# Reviewing a minibinder for a Gracilibacillus thioredoxin

The target is a thiol reductase thioredoxin from Gracilibacillus, or possibly one domain of it. The binder has 82 residues.

Target sequence: MNEFGSIYYQEDLDHLIQNHTLSLLFVSQKNCSVCQSLLPLIKQVMQKYPMVKLGYIRADQFPSIAGIYSIFTAPAVLFFVEGKEYFRDVRFVPIQAFSEKVNKIYSHFY

Starting binder sequence: SDAPIELGKEILSDPKNKLALKYMVKAALKSKDGKLKEEAKILIKIFGLEDLDDLDEESEDYEENLIIGQNLFGFFVYPFNQ

Predicted starting complex, target first:
């Protein structure tokens, strides 16, 4: 099963993004009800896309993430293609539009 | 397949998620957007959403519930809009 791996260090984040064709980063925060509700929905969508590598970050446990990726609110879902950020959705994730964006990219590579 | 409905029942077994969806569905029924109203009615029927009039729209958690509810609403209606 394609599962989210927790990321605490820049080296592991760089590895996720740079060494995989497609990766998705879910950025959460301490005491974030919107994050807690959204995560299982994103997990379900991503079951259809097993070649996308999944990373999970608690911004309170990786504080530099905010400055590096300009993340100012949680949740944030960032999608990377060949080492570059392609799109992101923040707080409200329109699931149909999100799924269509992932599917279009995924179908190009797989 | 029935997988989206079974997952929906599991997600809504959490009272916070069910409450948030009820807030969003109530708001959708007040909308002038006919498609949004139709989708709300479908979710009410599928998940047995009751007592919408009991919701406290002046709660300090109202905006948070709407955001959670919007994410859930979009997730649940997606299979019907394909």
């Amino acid at each position: 099963m394609n599962e989210f791996g927790s990321i605490y260090y820049q080296e592991d984040l760089d590895h996720l993004i740079q060494n995989h064709t497609l990766s998705l980063l879910f950025v959460s925060q301490k005491n974030c009800s919107v994050c807690q509700s959204l995560l299982p929905l994103i997990k379900q969508v991503m079951q259809k896309y097993p070649m996308v590598k999944l990373g999970y970050i608690r911004a309170d446990q990786f504080p530099s993430i905010a400055g590096i990726y300009s993340i100012f609110t949680a949740p944030a879902v960032l999608f990377f293609v060949e080492g570059k950020e392609y799109f992101r959705d923040v707080r409200f994730v329109p699931i149909q539009a999100f799924s269509e964006k992932v599917n279009k990219i995924y179908s190009h590579f797989y | 397949s029935d997988a989206p409905i079974e997952l929906g029942k599991e997600i809504l077994s959490d009272p916070k998620n069910k409450l948030a969806l009820k807030y969003m569905v109530k708001a959708a029924l007040k909308s002038k957007d006919g498609k949004l109203k139709e989708e709300a009615k479908i979710l009410i029927k599928i998940f047995g959403l009751e007592d919408l009039d009991d919701l406290d729209e002046e709660s300090e958690d109202y905006e948070e519930n709407l955001i959670i509810g919007q994410n859930l609403f979009g997730f649940f209606v997606y299979p019907f809009n394909q």

The site combines helical target residues, between S33 and K48 and between I95 and S99, with the loop residues R91, F92 and V93. The binder meets it mainly through helix 4. All structures and binding effects described here are computed, not measured.

Each candidate makes its changes to the working design, the best binder so far, and is compared with it.

## K9E, I68L and N71Y

This candidate ranks far lower than the starting design and has no reliable pose. Binder K9 has no steady target contact, but I68 rests on target S33, V34 and S37. Binder N71 lies against target L38 and F92 and hydrogen-bonds to the V93 backbone. Tyrosine may be too bulky to replace that amide, though the three effects cannot be separated.

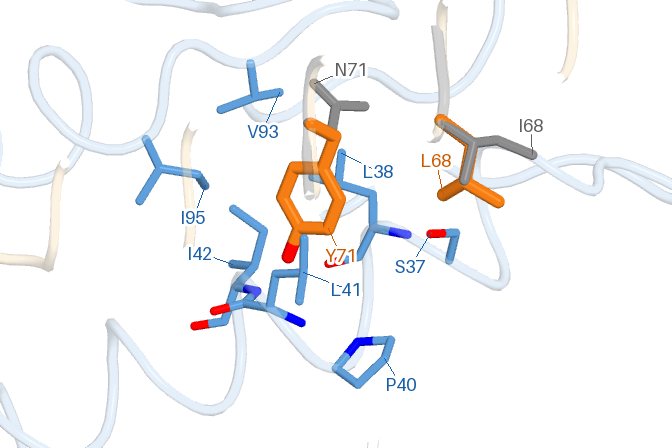
N71Y and I68L, overlaid on the earlier pose near target S37, L38 and V93, with old side chains gray, new ones orange and target residues blue. Dashes in these pictures mark polar contacts in a single prediction; the text follows the consensus of the predictions, so the two can differ.

## I67W and Y78T

Predicted binding is sharply reduced, and the binder cannot be placed with confidence. In the working design, I67 contacts target V34 and R91, while Y78 covers target Q96 and S99. Tryptophan might crowd the first patch, and threonine offers less surface to the second.

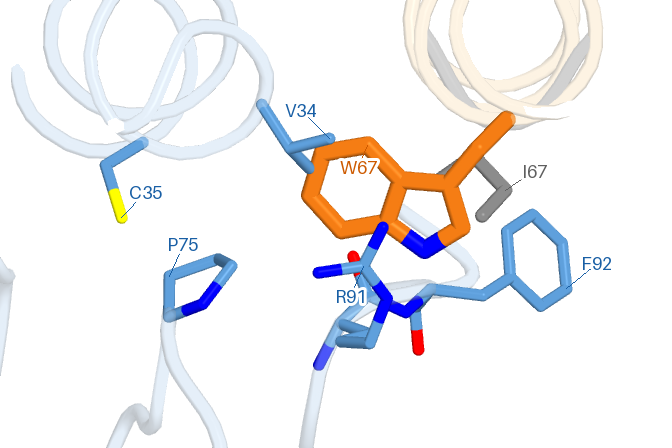
I67W, superimposed on the earlier pose beside target V34, R91 and F92.

## I11F, N65V and F75Y

These changes come out far behind in the prediction, leaving the pose uncertain. Binder I11 only grazes target L41, and N65 has no steady contact. Binder F75 sits against target L41, Q44 and I95, a largely nonpolar patch where an added hydroxyl could be costly to bury.

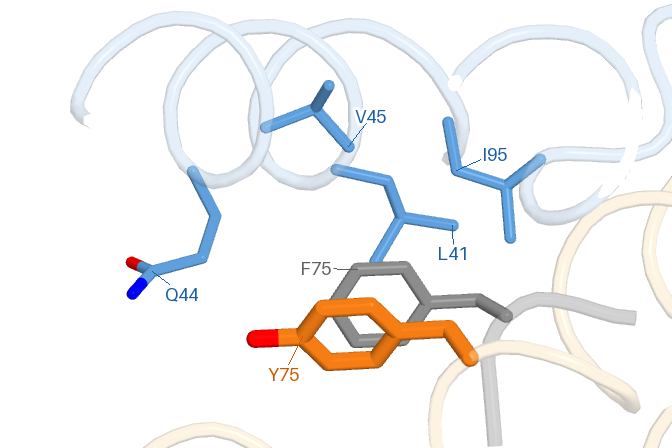
F75Y among target L41, Q44, V45 and I95.

## K41E and Y78W

The pair ranks higher and becomes the working design. Binder W78 keeps the tyrosine's contacts with target Q96 and S99 and also reaches E100, while binder position 41 stays off the interface. The broader ring plausibly helps, though the charge reversal may contribute. The gain comes despite lost hydrogen bonds from binder N17 to target S37 and from binder E64 to target S33.

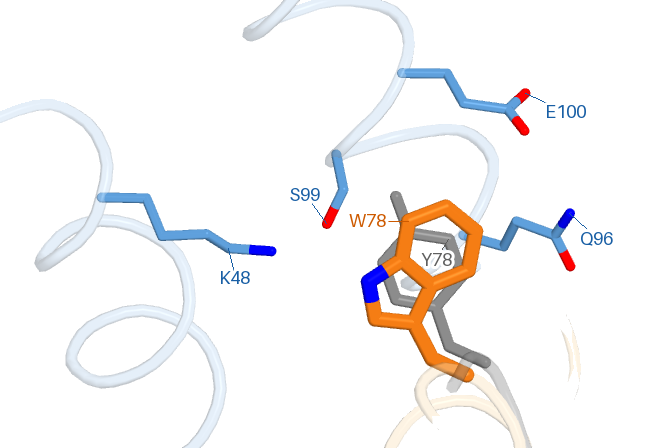
Y78W beside target K48, Q96, S99 and E100.

## K16Y, I67W and I68L

This combination is expected to hurt badly, and it yields no dependable pose. Binder K16 just brushes target S33. The two isoleucines together cover target S33, V34, S37, R91 and F92, so reshaping both may spoil a close fit.

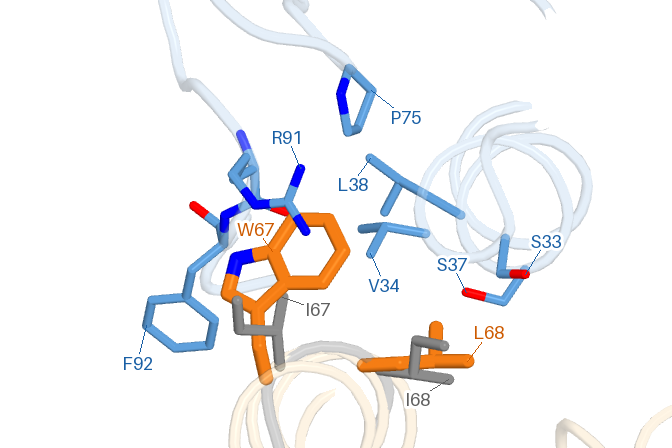
I67W and I68L, overlaid on the earlier pose near target V34, S37, R91 and F92.

## L7E and W78S

The candidate ranks far lower, with its placement unresolved. L7E puts a charge where binder leucine rests on target Q44, and W78S removes the ring lying across target Q96, S99 and E100. Either change, or both together, could be responsible.

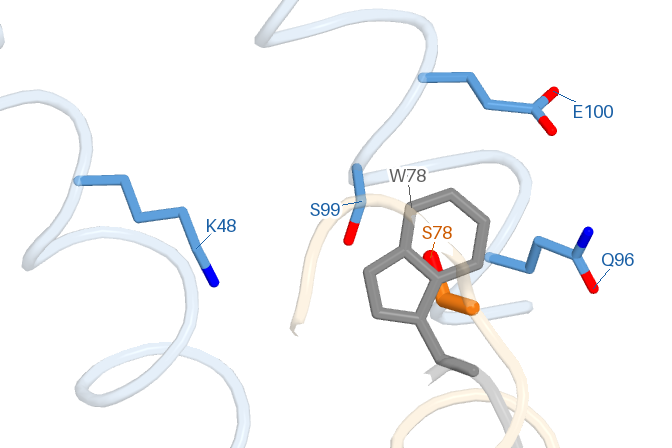
W78S near target K48, Q96, S99 and E100.

## D2L and I68F

Predicted binding falls steeply, and no credible pose emerges. Binder D2 is a loop residue without steady target contact, so suspicion falls on I68F. A rigid aromatic ring may not fit where isoleucine meets target S33, V34 and S37.

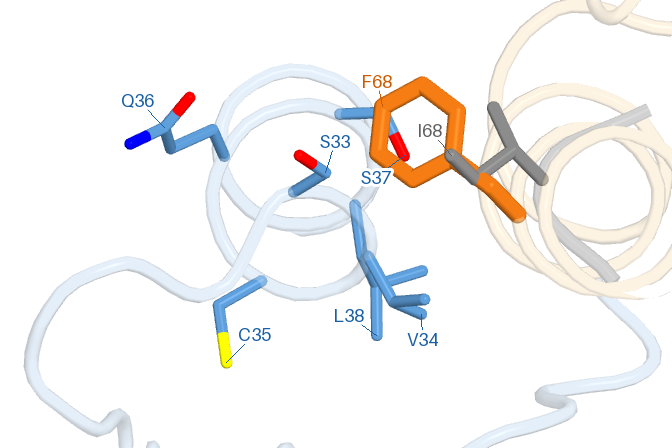
I68F, placed on the earlier pose next to target S33, V34 and S37.

## I68F, N71M and L72F

Together these come out far behind in the prediction, without a trustworthy pose. Phenylalanines add bulk at binder I68 and at L72, which contacts target L41. Methionine cannot reproduce binder N71's hydrogen bond to the target V93 backbone. Extra hydrophobic surface seems a poor trade for the existing fit.

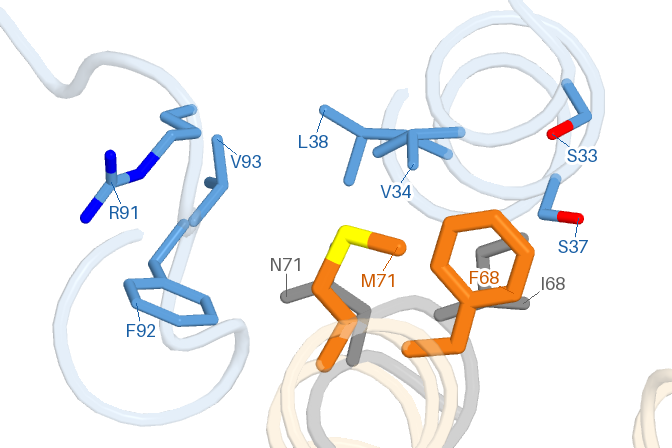
N71M and I68F near target V34, L38, F92 and V93.

## K16D and W78S

Predicted binding is essentially unchanged, and the working design stays. Binder position 16 loses its faint touch on target S33, and S78 retains only target Q96. New contacts may compensate: binder E64 meets target V34, binder P79 meets Q96, and the binder F80 backbone hydrogen-bonds to K48. The ring at 78 is thus dispensable in this setting, which points toward L7E in the earlier pairing with W78S.

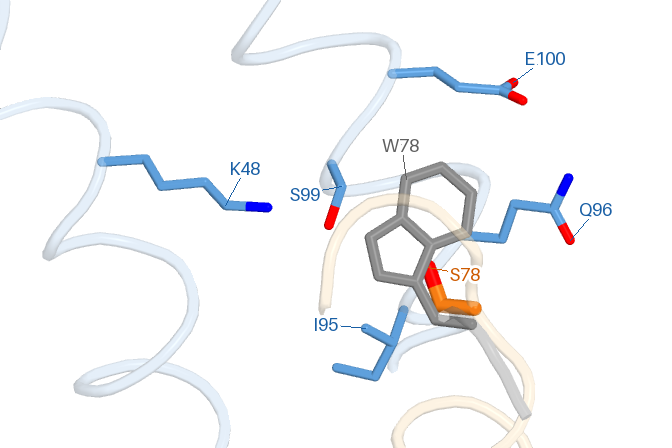
W78S with target K48, I95, Q96, S99 and E100.

## I68L and W78E

The design ranks far lower and has no convincing pose. Leucine branches differently from isoleucine, which may disturb the fit against target S33, V34 and S37. Glutamate at binder 78 could also be repelled by target E100, so the cause remains open.

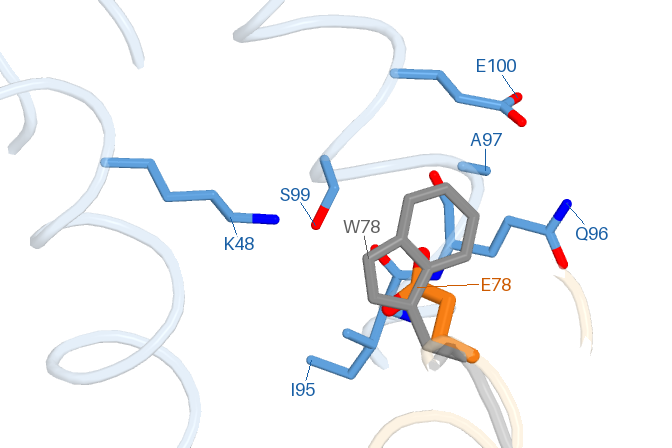
W78E, overlaid on the earlier pose near target K48, Q96, S99 and E100.

## I5V and K37R

These conservative changes come out ahead in the prediction and are carried forward. Neither binder position, in helices 1 and 3 respectively, contacts the target steadily before or after. Their contacts do not explain the gain, which may come through the binder's own fold.

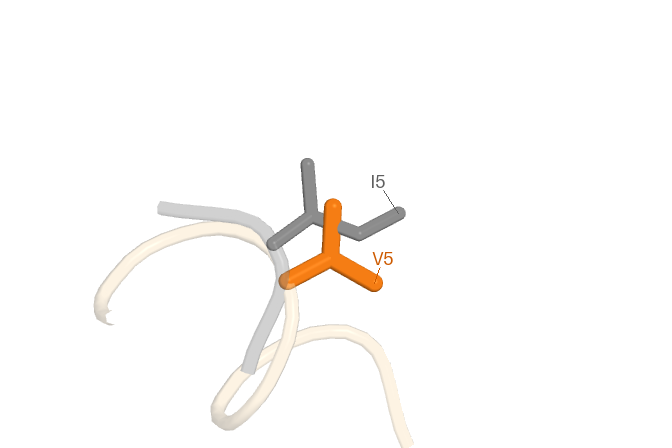
I5V, with no target residue close enough to draw.

## E39Y and D54E

Predicted binding is reduced, so both are dropped. Binder position 39 lies in helix 3 and position 54 in a loop. Neither has a steady target contact in either form, leaving the loss unexplained.

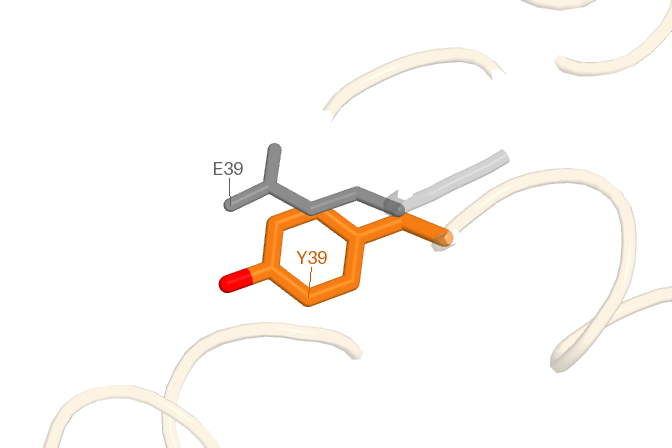
E39Y, with no target residue near enough to show.

## N17Y, I68T and N71Y

The set is expected to hurt severely, and its pose is unreliable. Binder N17 lightly touches target S37. Threonine keeps the branching of binder I68 but is smaller and more polar. Tyrosine displaces binder N71, which in this working design hydrogen-bonds to the backbones of both target R91 and V93, an arrangement a ring is unlikely to preserve.

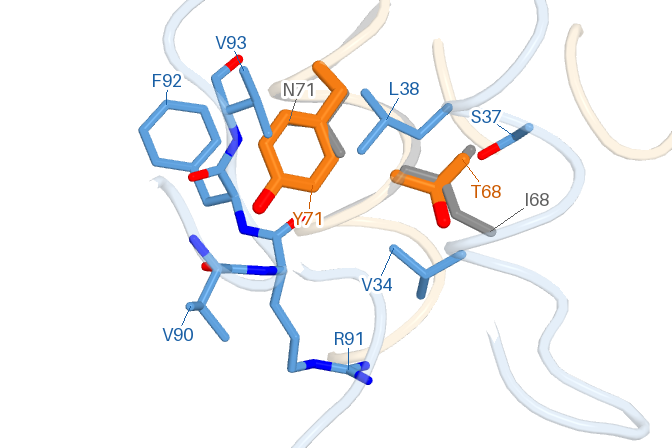
N71Y and I68T, superimposed on the earlier pose near target V34, S37, R91 and V93.

## Q70V, N71V and W78S

This candidate ranks far lower, with no well-defined placement. Binder Q70 leans on target F92, and binder W78 now spans target V45, K48, I95, Q96 and S99, hydrogen-bonding to S99. Because serine at 78 is tolerated in an earlier candidate, the valines are the likelier cause. Valine's side chain cannot bond to the target loop, and it suits helices poorly.

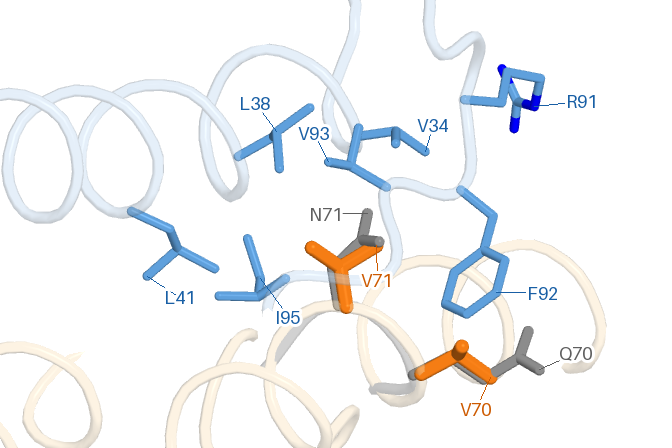
N71V and Q70V, overlaid on the earlier pose beside target L38, R91, F92 and V93.

## V25A, I42E and P79Q

Predicted binding is greatly improved, and all three changes enter the working design. None of these binder positions has a steady target contact before or after. Elsewhere, binder N17 regains its hydrogen bond to target S37, and binder Q82 forms one to target K48. Removing proline may let the end of helix 4 settle and bring Q82 into reach, but no change is tested alone.

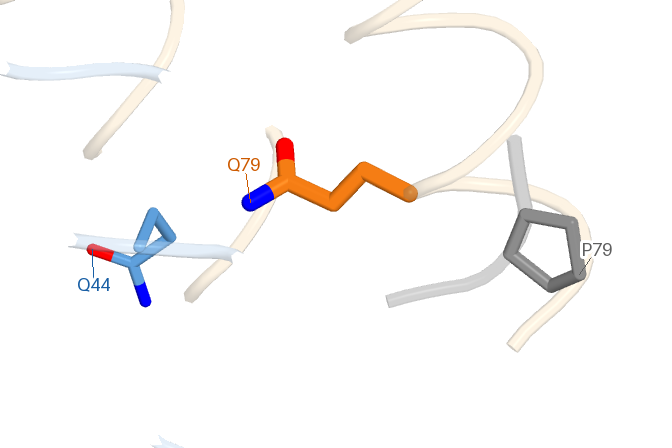
P79Q near target Q44.

## D14N and L36M

The pair ranks about level with the working design and is not kept. One change removes a charge from a binder loop, and the other swaps similar nonpolar residues in helix 3. Neither position engages the target steadily before or after.

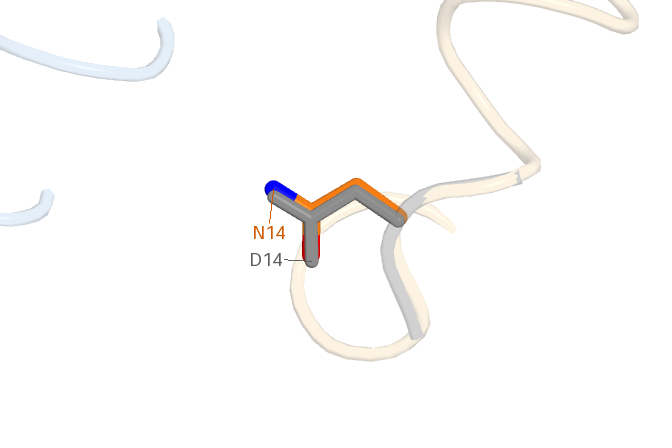
D14N, with no target residue within drawing range.

## D14N, E58D and V77I

Predicted binding barely moves, so the working design stands. These are mild substitutions, in binder loops and at position 77 of helix 4, and none gains or loses a steady target contact.

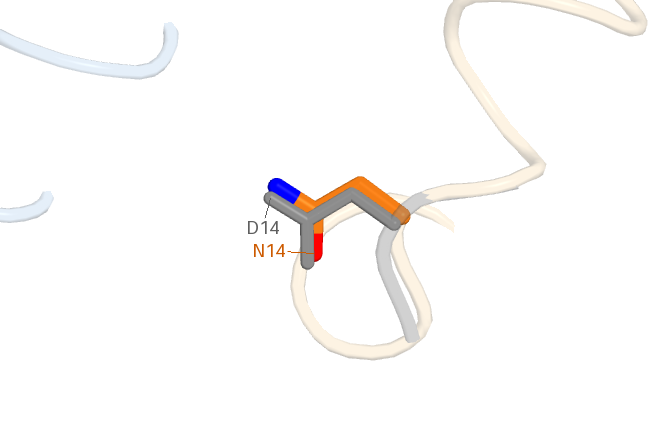
D14N in this candidate, with no target residue close enough to include.

## L7A, E64I and Q70E

The candidate comes out far behind in the prediction. Binder A7 loses the leucine's contact with target Q44. Binder I64 rests on target V34, where glutamate only skims S33 and V34, and binder E70 still meets target F92. The lost leucine is a plausible cause, consistent with the L7E candidate, though the new charge at 70 could also matter.

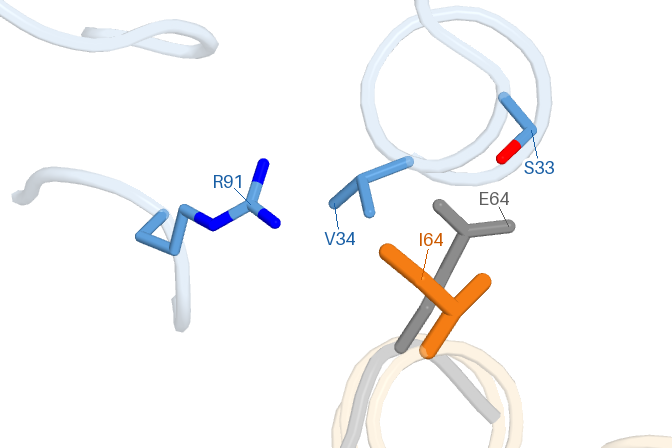
E64I beside target S33, V34 and R91.

## N71F and F75V

These changes rank far lower and leave no secure pose. Phenylalanine at binder 71 lacks the amide that bonds to the target R91 and V93 backbones. Valine at binder 75 is probably too small to span target L41, Q44, V45 and I95.

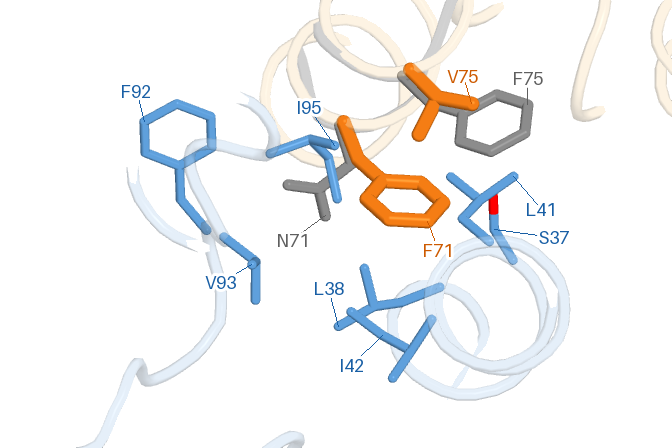
N71F and F75V, placed on the earlier pose near target L38, L41, V93 and I95.

## The final design and the target's preferences

The best design overall is the one completed by V25A, I42E and P79Q, which also carries K41E, Y78W, I5V and K37R. It ranks far higher than the start, and its predicted interface is confident.

Final binder sequence: SDAPVELGKEILSDPKNKLALKYMAKAALKSKDGKLREEAEELIKIFGLEDLDDLDEESEDYEENLIIGQNLFGFFVWQFNQ

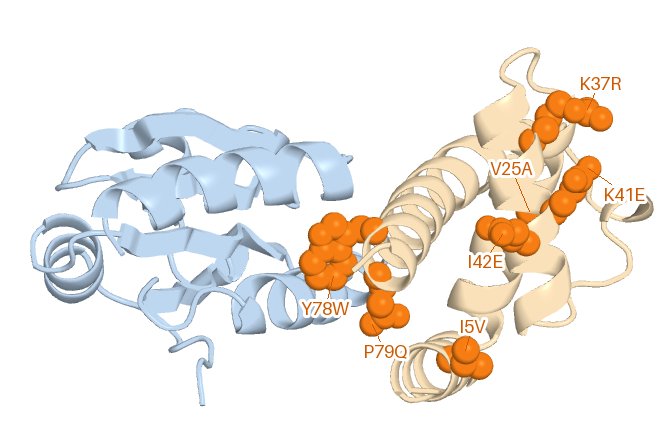
The final complex, with the target pale blue, the binder pale orange and side chains that differ from the start as orange spheres.

The predictions favor preserving the central face of binder helix 4. That means isoleucines at 67 and 68 against the target's V34 region, leucine at 72 on target L41, and phenylalanine at 75 across target L41, Q44, V45 and I95. Binder 71 appears to need a compact amide that bonds to the target R91 and V93 backbones, with Q70 alongside on target F92. Every candidate altering binder 67, 68, 71, 72 or 75 loses its predicted pose, although each carries other changes too.

Around that center, the predictions favor binder L7 on target Q44, with polar side chains at binder 17 and 82 reaching target S37 and K48. Tryptophan at binder 78 gives broad coverage around target I95, Q96 and S99, though serine is tolerated in one setting.

They argue against adding aromatic bulk to the center, replacing the N71 amide, or shrinking or charging L7. The predicted gains all come from candidates that leave the center intact and change its rim or the supporting helices.